Reading a Mixed Surface: How Mutations Reshape a Nanobody Interface on a Cupin

Some protein surfaces offer a binder one clear kind of chemistry. This one offers several at once: prolines, a cysteine and a leucine that suit nonpolar contacts, set among histidines, arginines and an acidic residue that call for polar or charged partners. A good binder has to satisfy both, often with neighbouring side chains.

The target is a cupin domain-containing protein from Chromobacterium; cupins are a large family named for their barrel-shaped fold. The binder is a nanobody, a single antibody domain that makes most of its contacts through three loops, CDR1, CDR2 and CDR3. Everything below, structures and outcomes alike, is computed from predicted complexes and their interfaces, not measured in a laboratory.

Target sequence: MGRQRLPPGHAGCPFHSHALADELFYSLSCRGVFRYGDQVCEVGPGDCLCCPAGTGVAHQLANPFDEDLVYLGAGANHPHEVCLHPDSGKTLVRSLHRVGYLHEAPHMDGEPERPKIFELLK

Starting nanobody sequence: QVQLVESGGGLVRTGGSLRLSCAASGSGIYIYSAKWYRQAPGLQREWIATIYDDGRTFYASSVEGRFTGSRENEETVYLYLNNLEPEDTAVYYCEVLDLFEFRYYWGQGTQVTVSS

Predicted complex (target, then binder):
Amino acid sequence: MGRQRLPPGHAGCPFHSHALADELFYSLSCRGVFRYGDQVCEVGPGDCLCCPAGTGVAHQLANPFDEDLVYLGAGANHPHEVCLHPDSGKTLVRSLHRVGYLHEAPHMDGEPERPKIFELLK
Amino acid sequence: QVQLVESGGGLVRTGGSLRLSCAASGSGIYIYSAKWYRQAPGLQREWIATIYDDGRTFYASSVEGRFTGSRENEETVYLYLNNLEPEDTAVYYCEVLDLFEFRYYWGQGTQVTVSS
């Protein structure tokens, strides 16, 4: 759990969802806005924002107001986490230290017709 | 494991310049954003600059045109302080957000002192 601060005009992490980590935000001071799925609401001191893992519903905090938004953030740190970013279409894979576009393909598409392991027989 | 270190502060005269450094060390860190704050004795901490991994930069009006942020690499950002004034005297802090862990780190700060 850590104390974070968003200056005016700033947003937190890009709009995203976690496959594994639940996240919790607890607002301490001033005002902000919270986007959850297709909804946006204002947040203020004492509000608790829960973002369960695995739902596919993305979230983001931002501060369109003129004072710092101060809040506590908490979440599990899963080494094999996958984050989806619906606004850009990007996928982050934590264990691979990669962020990029995941393009769907049939499982065998592009695989050798003869598996290469048979080329290594002696 | 991750350590964040601000450096480059010191004593300078009015009109002088400094380059502050914010360097993260530890395996796997990737600075997504670096926010610079400063705190003068007895005052509230003030946001002054934000540097993103894509090169976008944002500045508080109190420093715009005088301070410039840049990203050196995945683990290091700089803040160039130009045309320094006595009112810029403060401890300067860097808050970084690591992209892959989604974790925030703070350093111990670096002192900037501007004499007349």
């Amino acid at each position: 759990m850590g104390r974070q601060r968003l200056p005016p005009g700033h947003a937190g992490c890009p709009f995203h969802s976690h496959a594994l980590a639940d996240e919790l935000f607890y607002s301490l001071s001033c005002r902000g806005v919270f986007r959850y799925g297709d909804q946006v609401c204002e947040v203020g001191p004492g509000d608790c924002l829960c973002c369960p893992a695995g739902t596919g519903v993305a979230h983001q905090l931002a501060n369109p107001f003129d004072e710092d938004l101060v809040y506590l953030g908490a979440g599990a740190n899963h080494p094999h986490e996958v984050c989806l970013h619906p606004d850009s279409g990007k996928t982050l894979v934590r264990s691979l230290h990669r962020v990029g576009y995941l393009h769907e393909a049939p499982h065998m598409d592009g695989e050798p017709e003869r598996p290469k392991i048979f080329e290594l027989l002696k | 494991q991750v350590q964040l270190v601000e450096s480059g502060g010191g004593l300078v005269r009015t009109g002088g310049s400094l380059r502050l450094s914010c360097a993260a060390s530890g395996s796997g860190i990737y600075i997504y954003s670096a926010k610079w704050y400063r705190q003068a004795p007895g005052l509230q901490r003030e946001w002054i600059a934000t540097i993103y991994d894509d090169g976008r930069t944002f500045y508080a009006s109190s420093v715009e045109g005088r301070f410039t942020g840049s990203r050196e690499n995945e683990e290091t950002v700089y803040l160039y302080l130009n045309n320094l004034e006595p009112e810029d005297t403060a401890v300067y802090y860097c808050e970084v957000l690591d992209l892959f862990e989604f974790r925030y780190y703070w350093g111990q700060g670096t002192q900037v002192t501007v004499s007349s």

Residues are numbered sequentially along each chain, not by an antibody scheme. In the starting model, the binder's CDR3 does much of the work: Phe100 lies against target Leu92, His97 and Arg98, while Phe102 reaches a pocket of target residues that includes Cys13, His18 and Leu92. Binder Tyr32 in CDR1 meets target Pro14, and Thr50 in CDR2 hydrogen-bonds to target His10. From the framework, Trp47 packs against target Pro7 and His10, and Tyr37 against target Arg5.

1. The first mutant has phenylalanine in place of Leu97, in CDR3. Predicted binding is reduced. Leu97 rests against target Cys13, a small nonpolar contact. The model gives no dependable placement for the phenylalanine, possibly because the bulkier ring is harder to accommodate. The starting design remains the best so far.

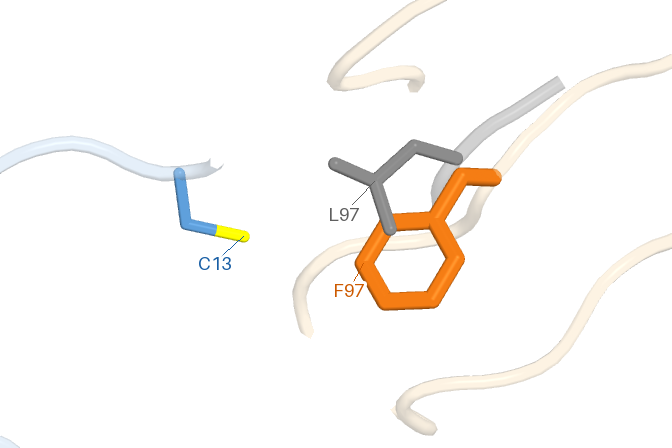
Leucine 97 and its phenylalanine replacement near target Cys13, with the old side chain in gray, the new one in orange and the target's residues in blue. The close-ups each come from a single predicted structure, whose polar contacts are dashed; some don't hold up in repeat predictions, and the text doesn't count them.

2. Next comes leucine in place of Phe100, at the centre of CDR3. This mutant's predicted binding is reduced too. Phe100 covers target Leu92, His97 and Arg98, and its backbone hydrogen-bonds to target Arg94. Leucine is also nonpolar but has no aromatic ring and less surface, which may be why the model no longer places this residue reliably. The starting design stays in front.

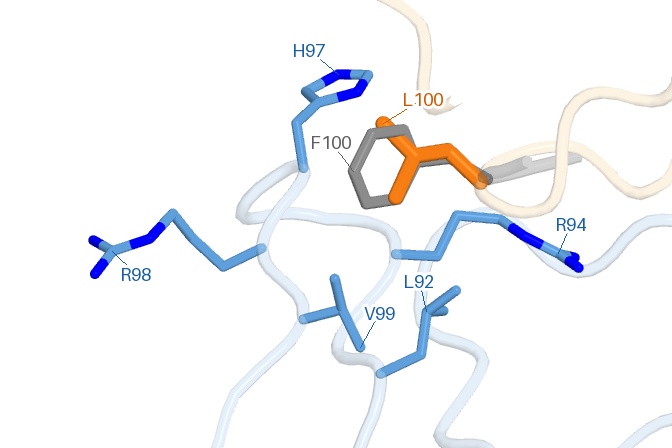
Leucine in place of Phe100, beside target Leu92, Arg94, His97, Arg98 and Val99.

3. In CDR2, the third mutant carries phenylalanine in place of Tyr52, a change that removes only a hydroxyl group. Predicted binding is reduced. Tyr52 makes just a glancing contact with target His10 and Ala11, and the new ring has no trustworthy position. Losing a polar group near a histidine may matter, but contacts this slight do not really explain the result. The mutation is not kept.

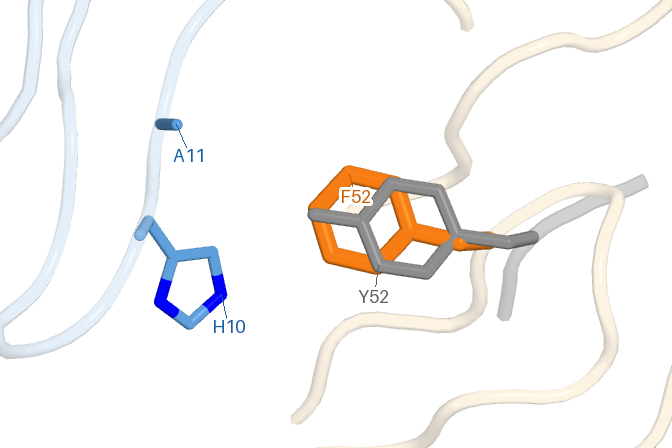
Phenylalanine in place of Tyr52, near target His10 and Ala11.

4. Two CDR3 mutations arrive together: proline in place of Glu101 and threonine in place of Tyr104. With both, predicted binding is reduced. Glu101 hydrogen-bonds to target Asn77, and Tyr104 packs against target Gln4. Proline has no polar side chain to replace the first contact, and threonine has no ring to replace the second, so either loss could contribute. The pair cannot say which matters more, and the starting design is retained.

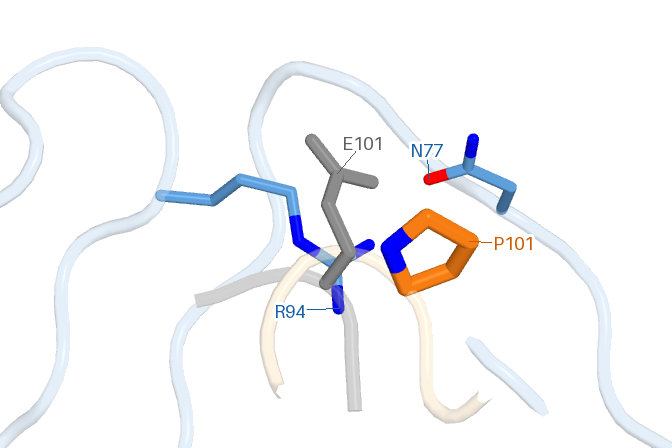
Proline in place of Glu101, near target Asn77 and Arg94.

5. Position 52 is tried again, now with glycine in place of Tyr52. Predicted binding is reduced here as well. Glycine has no side chain, so even the light touch on target His10 and Ala11 has nothing to sustain it. Phenylalanine and glycine both lack tyrosine's hydroxyl, which hints that it has some value, though the model shows no firm contact to prove it. Tyr52 stays.

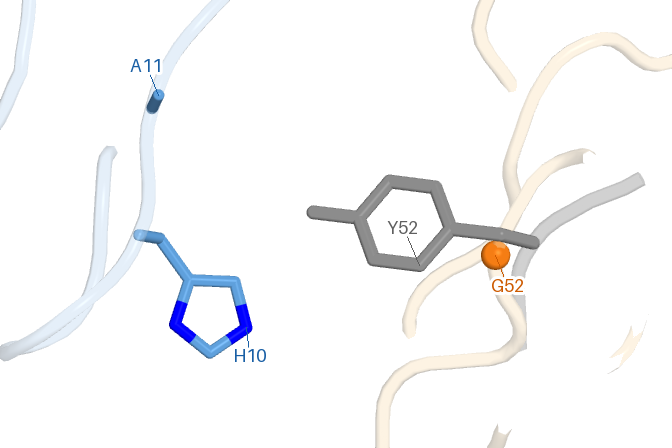
Glycine in place of Tyr52, laid onto the earlier design's pose near target His10 and Ala11.

6. This mutant combines asparagine in place of Tyr32 with lysine in place of Phe100. Predicted binding is reduced. Tyr32 gives target Pro14 an aromatic partner, which small, polar asparagine cannot be. At position 100, lysine would bring a positive charge close to target Arg94 and Arg98, where repulsion is a plausible cost. The two effects are not separated, and neither mutation goes forward.

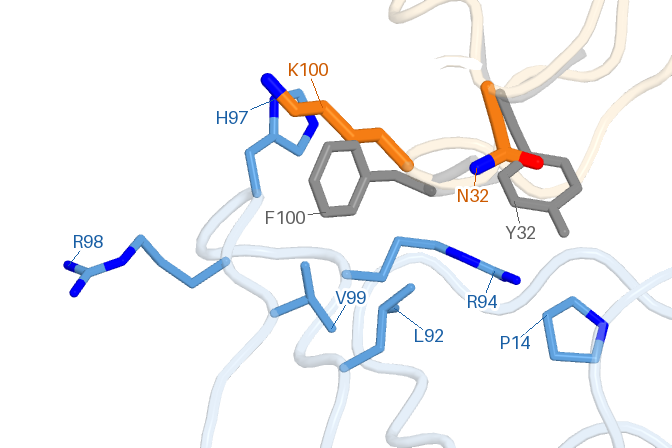
Asparagine in place of Tyr32 and lysine in place of Phe100, laid onto the earlier design's pose near target Pro14, Leu92, Arg94, His97, Arg98 and Val99.

7. Another pair follows in CDR3: phenylalanine in place of Glu95 and histidine in place of Phe100. Predicted binding is reduced again. Glu95 only grazes target Arg5, though its negative charge suits that neighbour and phenylalanine's ring carries none. Histidine keeps an aromatic ring at position 100, but a smaller and more polar one, perhaps a poorer cover for target Leu92. Neither change can be blamed alone, and the starting design still leads.

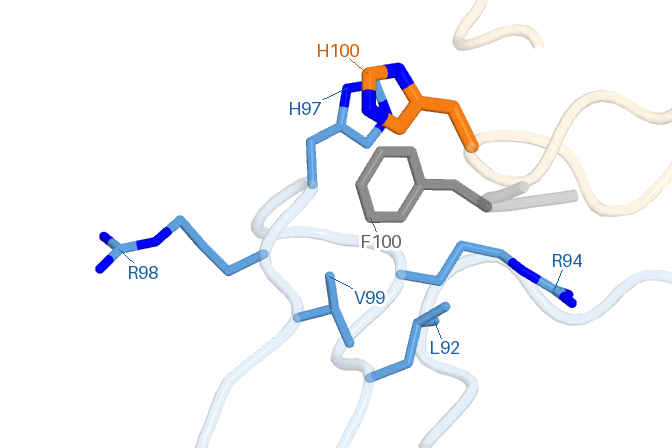
Histidine in place of Phe100, laid onto the earlier design's pose near target Leu92, Arg94, His97, Arg98 and Val99.

8. Phenylalanine in place of Tyr104, late in CDR3, is tested by itself. Predicted binding is reduced. The tyrosine packs against target Gln4, and phenylalanine should be able to do much the same. With no reliable placement for the new side chain, the contacts leave this result unexplained. The starting design is still the one to beat.

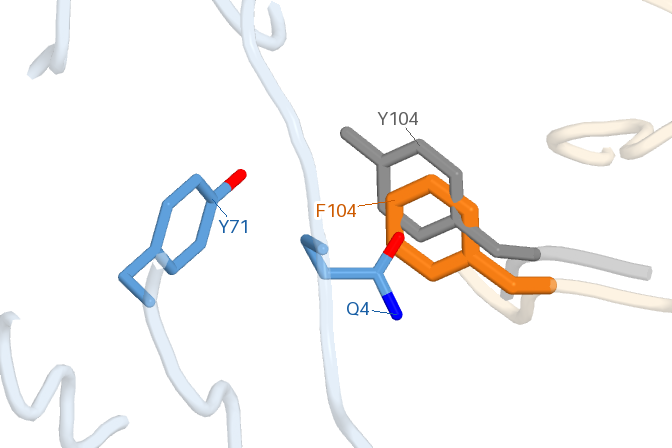
Phenylalanine in place of Tyr104, near target Gln4 and Tyr71.

9. The next mutant joins tryptophan in place of Tyr32 with arginine in place of Phe102. Predicted binding is improved, and both mutations are carried forward. Trp32 still packs on target Pro14 and now also reaches Gly12 and Cys13. Arg102 gives up Phe102's nonpolar contacts but hydrogen-bonds to target His16 and His85. A broader ring against proline and a polar group among histidines are both reasonable trades, but the gain belongs to the pair.

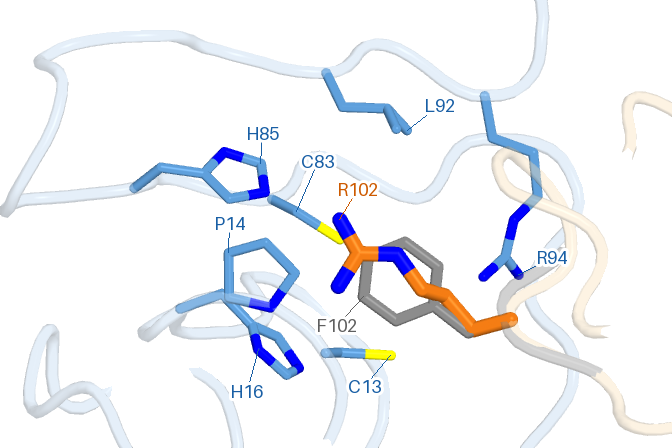
Arginine in place of Phe102, near target Cys13, Pro14, His16, Cys83, His85, Leu92 and Arg94.

10. Built on that design, this mutant has tryptophan in place of Phe100. Predicted binding is greatly improved, and it becomes the best design so far. Trp100 keeps every contact of the phenylalanine, including the backbone hydrogen bond to target Arg94, so its larger aromatic surface is the likely benefit. Nearby, binder Glu101 gains a salt bridge with target Arg94, while Arg102 loses its hydrogen bond to target His85.

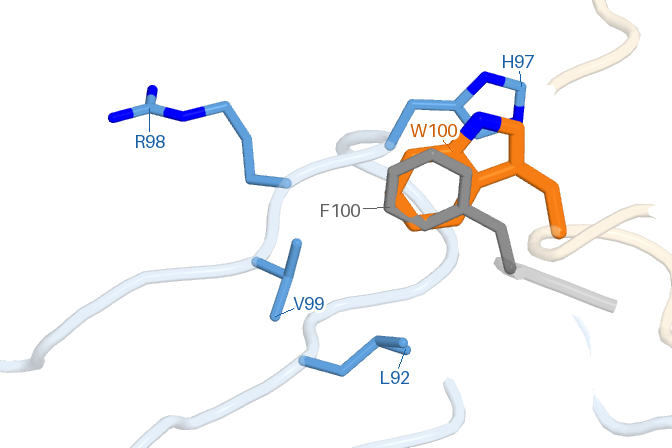
Tryptophan in place of Phe100, against target Leu92, His97, Arg98 and Val99.

11. Two histidines enter at once, in place of Trp32 and Thr50. Predicted binding is greatly reduced. His50 preserves the hydrogen bond and packing with target His10, but His32 only brushes target Pro14 and loses Cys13. Elsewhere, binder Lys35 trades its packing on target Pro7 for a hydrogen bond to the backbone of target Arg5, and the salt bridge between binder Glu101 and target Arg94 disappears. The smaller, more polar ring at position 32 may be part of the problem, but the pair leaves that open. Both mutations are dropped.

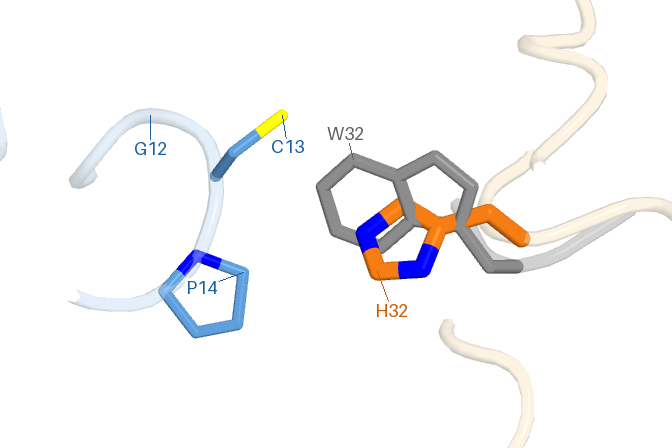
Histidine in place of Trp32, near target Gly12, Cys13 and Pro14.

12. Position 50 is now changed alone, with glutamine in place of Thr50. Predicted binding is greatly reduced. Threonine is compact and both packs on and hydrogen-bonds to target His10. Glutamine is polar too, but longer, and its position cannot be modelled with confidence; the extra length may fit poorly here. Thr50 is kept.

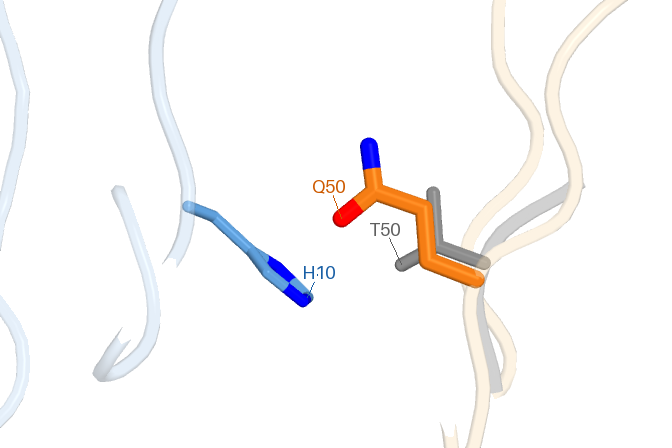
Glutamine in place of Thr50, near target His10.

13. Also in CDR2, arginine takes the place of Phe58. Predicted binding is improved, and the mutation is kept. Phe58 has no steady contact with the target, whereas the side chain of Arg58 hydrogen-bonds to the backbone of target Gly9 and packs on Gly9 and His10. A long polar side chain seems to put an idle position to use. Arg102 also gains a hydrogen bond to the backbone of target Ala76.

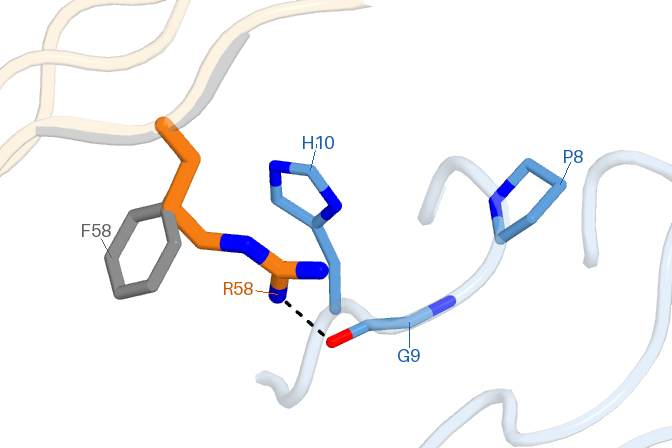
Arginine in place of Phe58, near target Pro8, Gly9 and His10.

14. Phenylalanine in place of Tyr104 returns, this time in the improved design. Predicted binding is essentially unchanged. The hydrogen bond from Tyr104 to target Gln4 is lost, but Phe104 packs on target Gly2 and Arg3 as well as Gln4, so the exchange may roughly balance. The same mutation was unfavorable in the starting design, a reminder that its effect depends on its surroundings. Tyr104 remains.

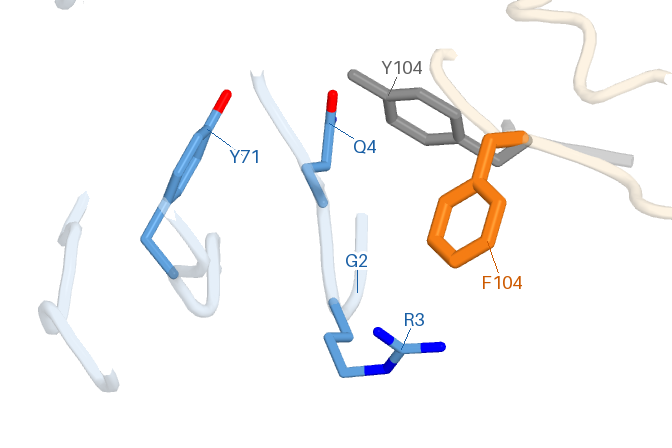
Phenylalanine in place of Tyr104, near target Gly2, Arg3, Gln4 and Tyr71.

15. Serine in place of Trp100 tests the middle of CDR3 once more. Predicted binding is greatly reduced. Trp100 covers target Leu92, His97 and Arg98; serine is small and polar and cannot supply that aromatic surface, the likeliest reason for the loss. The model finds no settled contacts for it, and Trp100 stays.

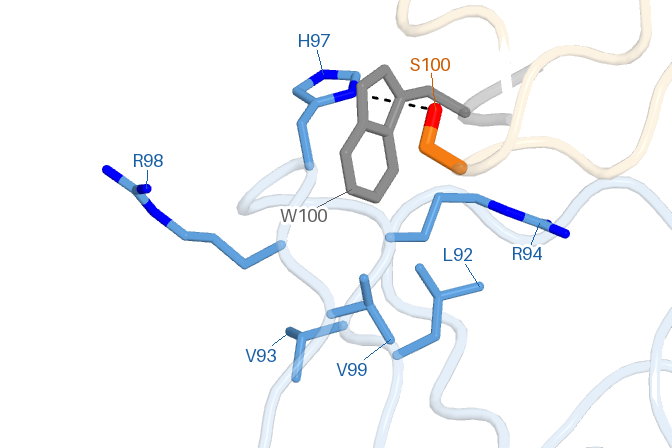
Serine in place of Trp100, near target Leu92, Val93, Arg94, His97, Arg98 and Val99.

16. The last mutant pairs glutamine in place of Arg58 with phenylalanine in place of Arg102. Predicted binding is about unchanged. Gln58 retains the hydrogen bond to the backbone of target Gly9 and the packing on His10. Phe102 packs on target Cys13 but gives up Arg102's salt bridge with target Glu23 and its hydrogen bonds to Asn77 and the Ala76 backbone. Glu101 also loses its backbone hydrogen bond to Asn77. The contacts do not show what offsets these losses, and the pair is not adopted.

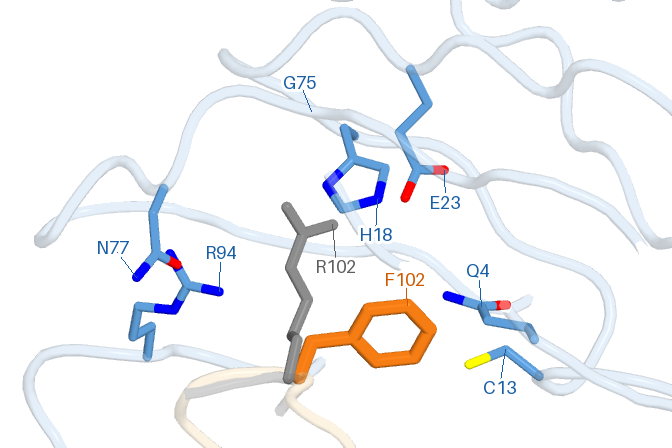
Phenylalanine in place of Arg102, near target Gln4, Cys13, His18, Glu23, Gly75, Asn77 and Arg94.

The overall best is therefore the design from the thirteenth mutant, carrying Trp32, Arg58, Trp100 and Arg102. Its predicted binding is greatly improved over the start, though the modelled interface is only moderately confident.

Final nanobody sequence: QVQLVESGGGLVRTGGSLRLSCAASGSGIYIWSAKWYRQAPGLQREWIATIYDDGRTRYASSVEGRFTGSRENEETVYLYLNNLEPEDTAVYYCEVLDLWERRYYWGQGTQVTVSS

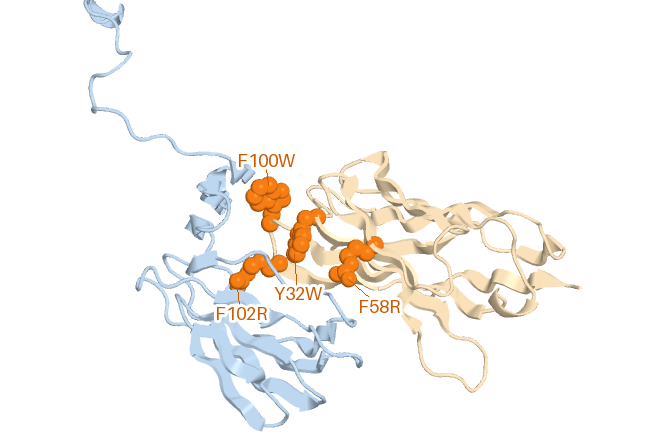
The whole final complex, with the target in pale blue, the binder in pale orange and the side chains that differ from the start as orange spheres.

What does this target want from a binder? The predictions favor, above all, a large aromatic side chain at position 100, over target Leu92, His97 and Arg98. Tryptophan does better than phenylalanine, and serine and leucine each fall short when tested alone; lysine and histidine also appear in weaker mutants, but alongside other changes. Position 50 favors compact, polar threonine beside target His10, and glutamine is a poor substitute.

Other lessons are softer. Tryptophan at position 32 suits target Cys13 and Pro14, but it arrived together with Arg102, so its own share is unknown. Position 58 favors a long polar side chain that can reach the backbone of target Gly9. Arginine does this well, and glutamine keeps the bond, though it was tried only in a pair. Position 102 seems to tolerate either arginine's polar contacts or phenylalanine's nonpolar ones. Leu97 and Tyr52 are best left alone, and Tyr104 is safe to keep. Glu101 suits target Asn77 and Arg94, but its replacement was never tested by itself.

The things to avoid are small or nonaromatic side chains at position 100, added length at position 50, and the assumption that a mutation will behave the same once its neighbours have changed.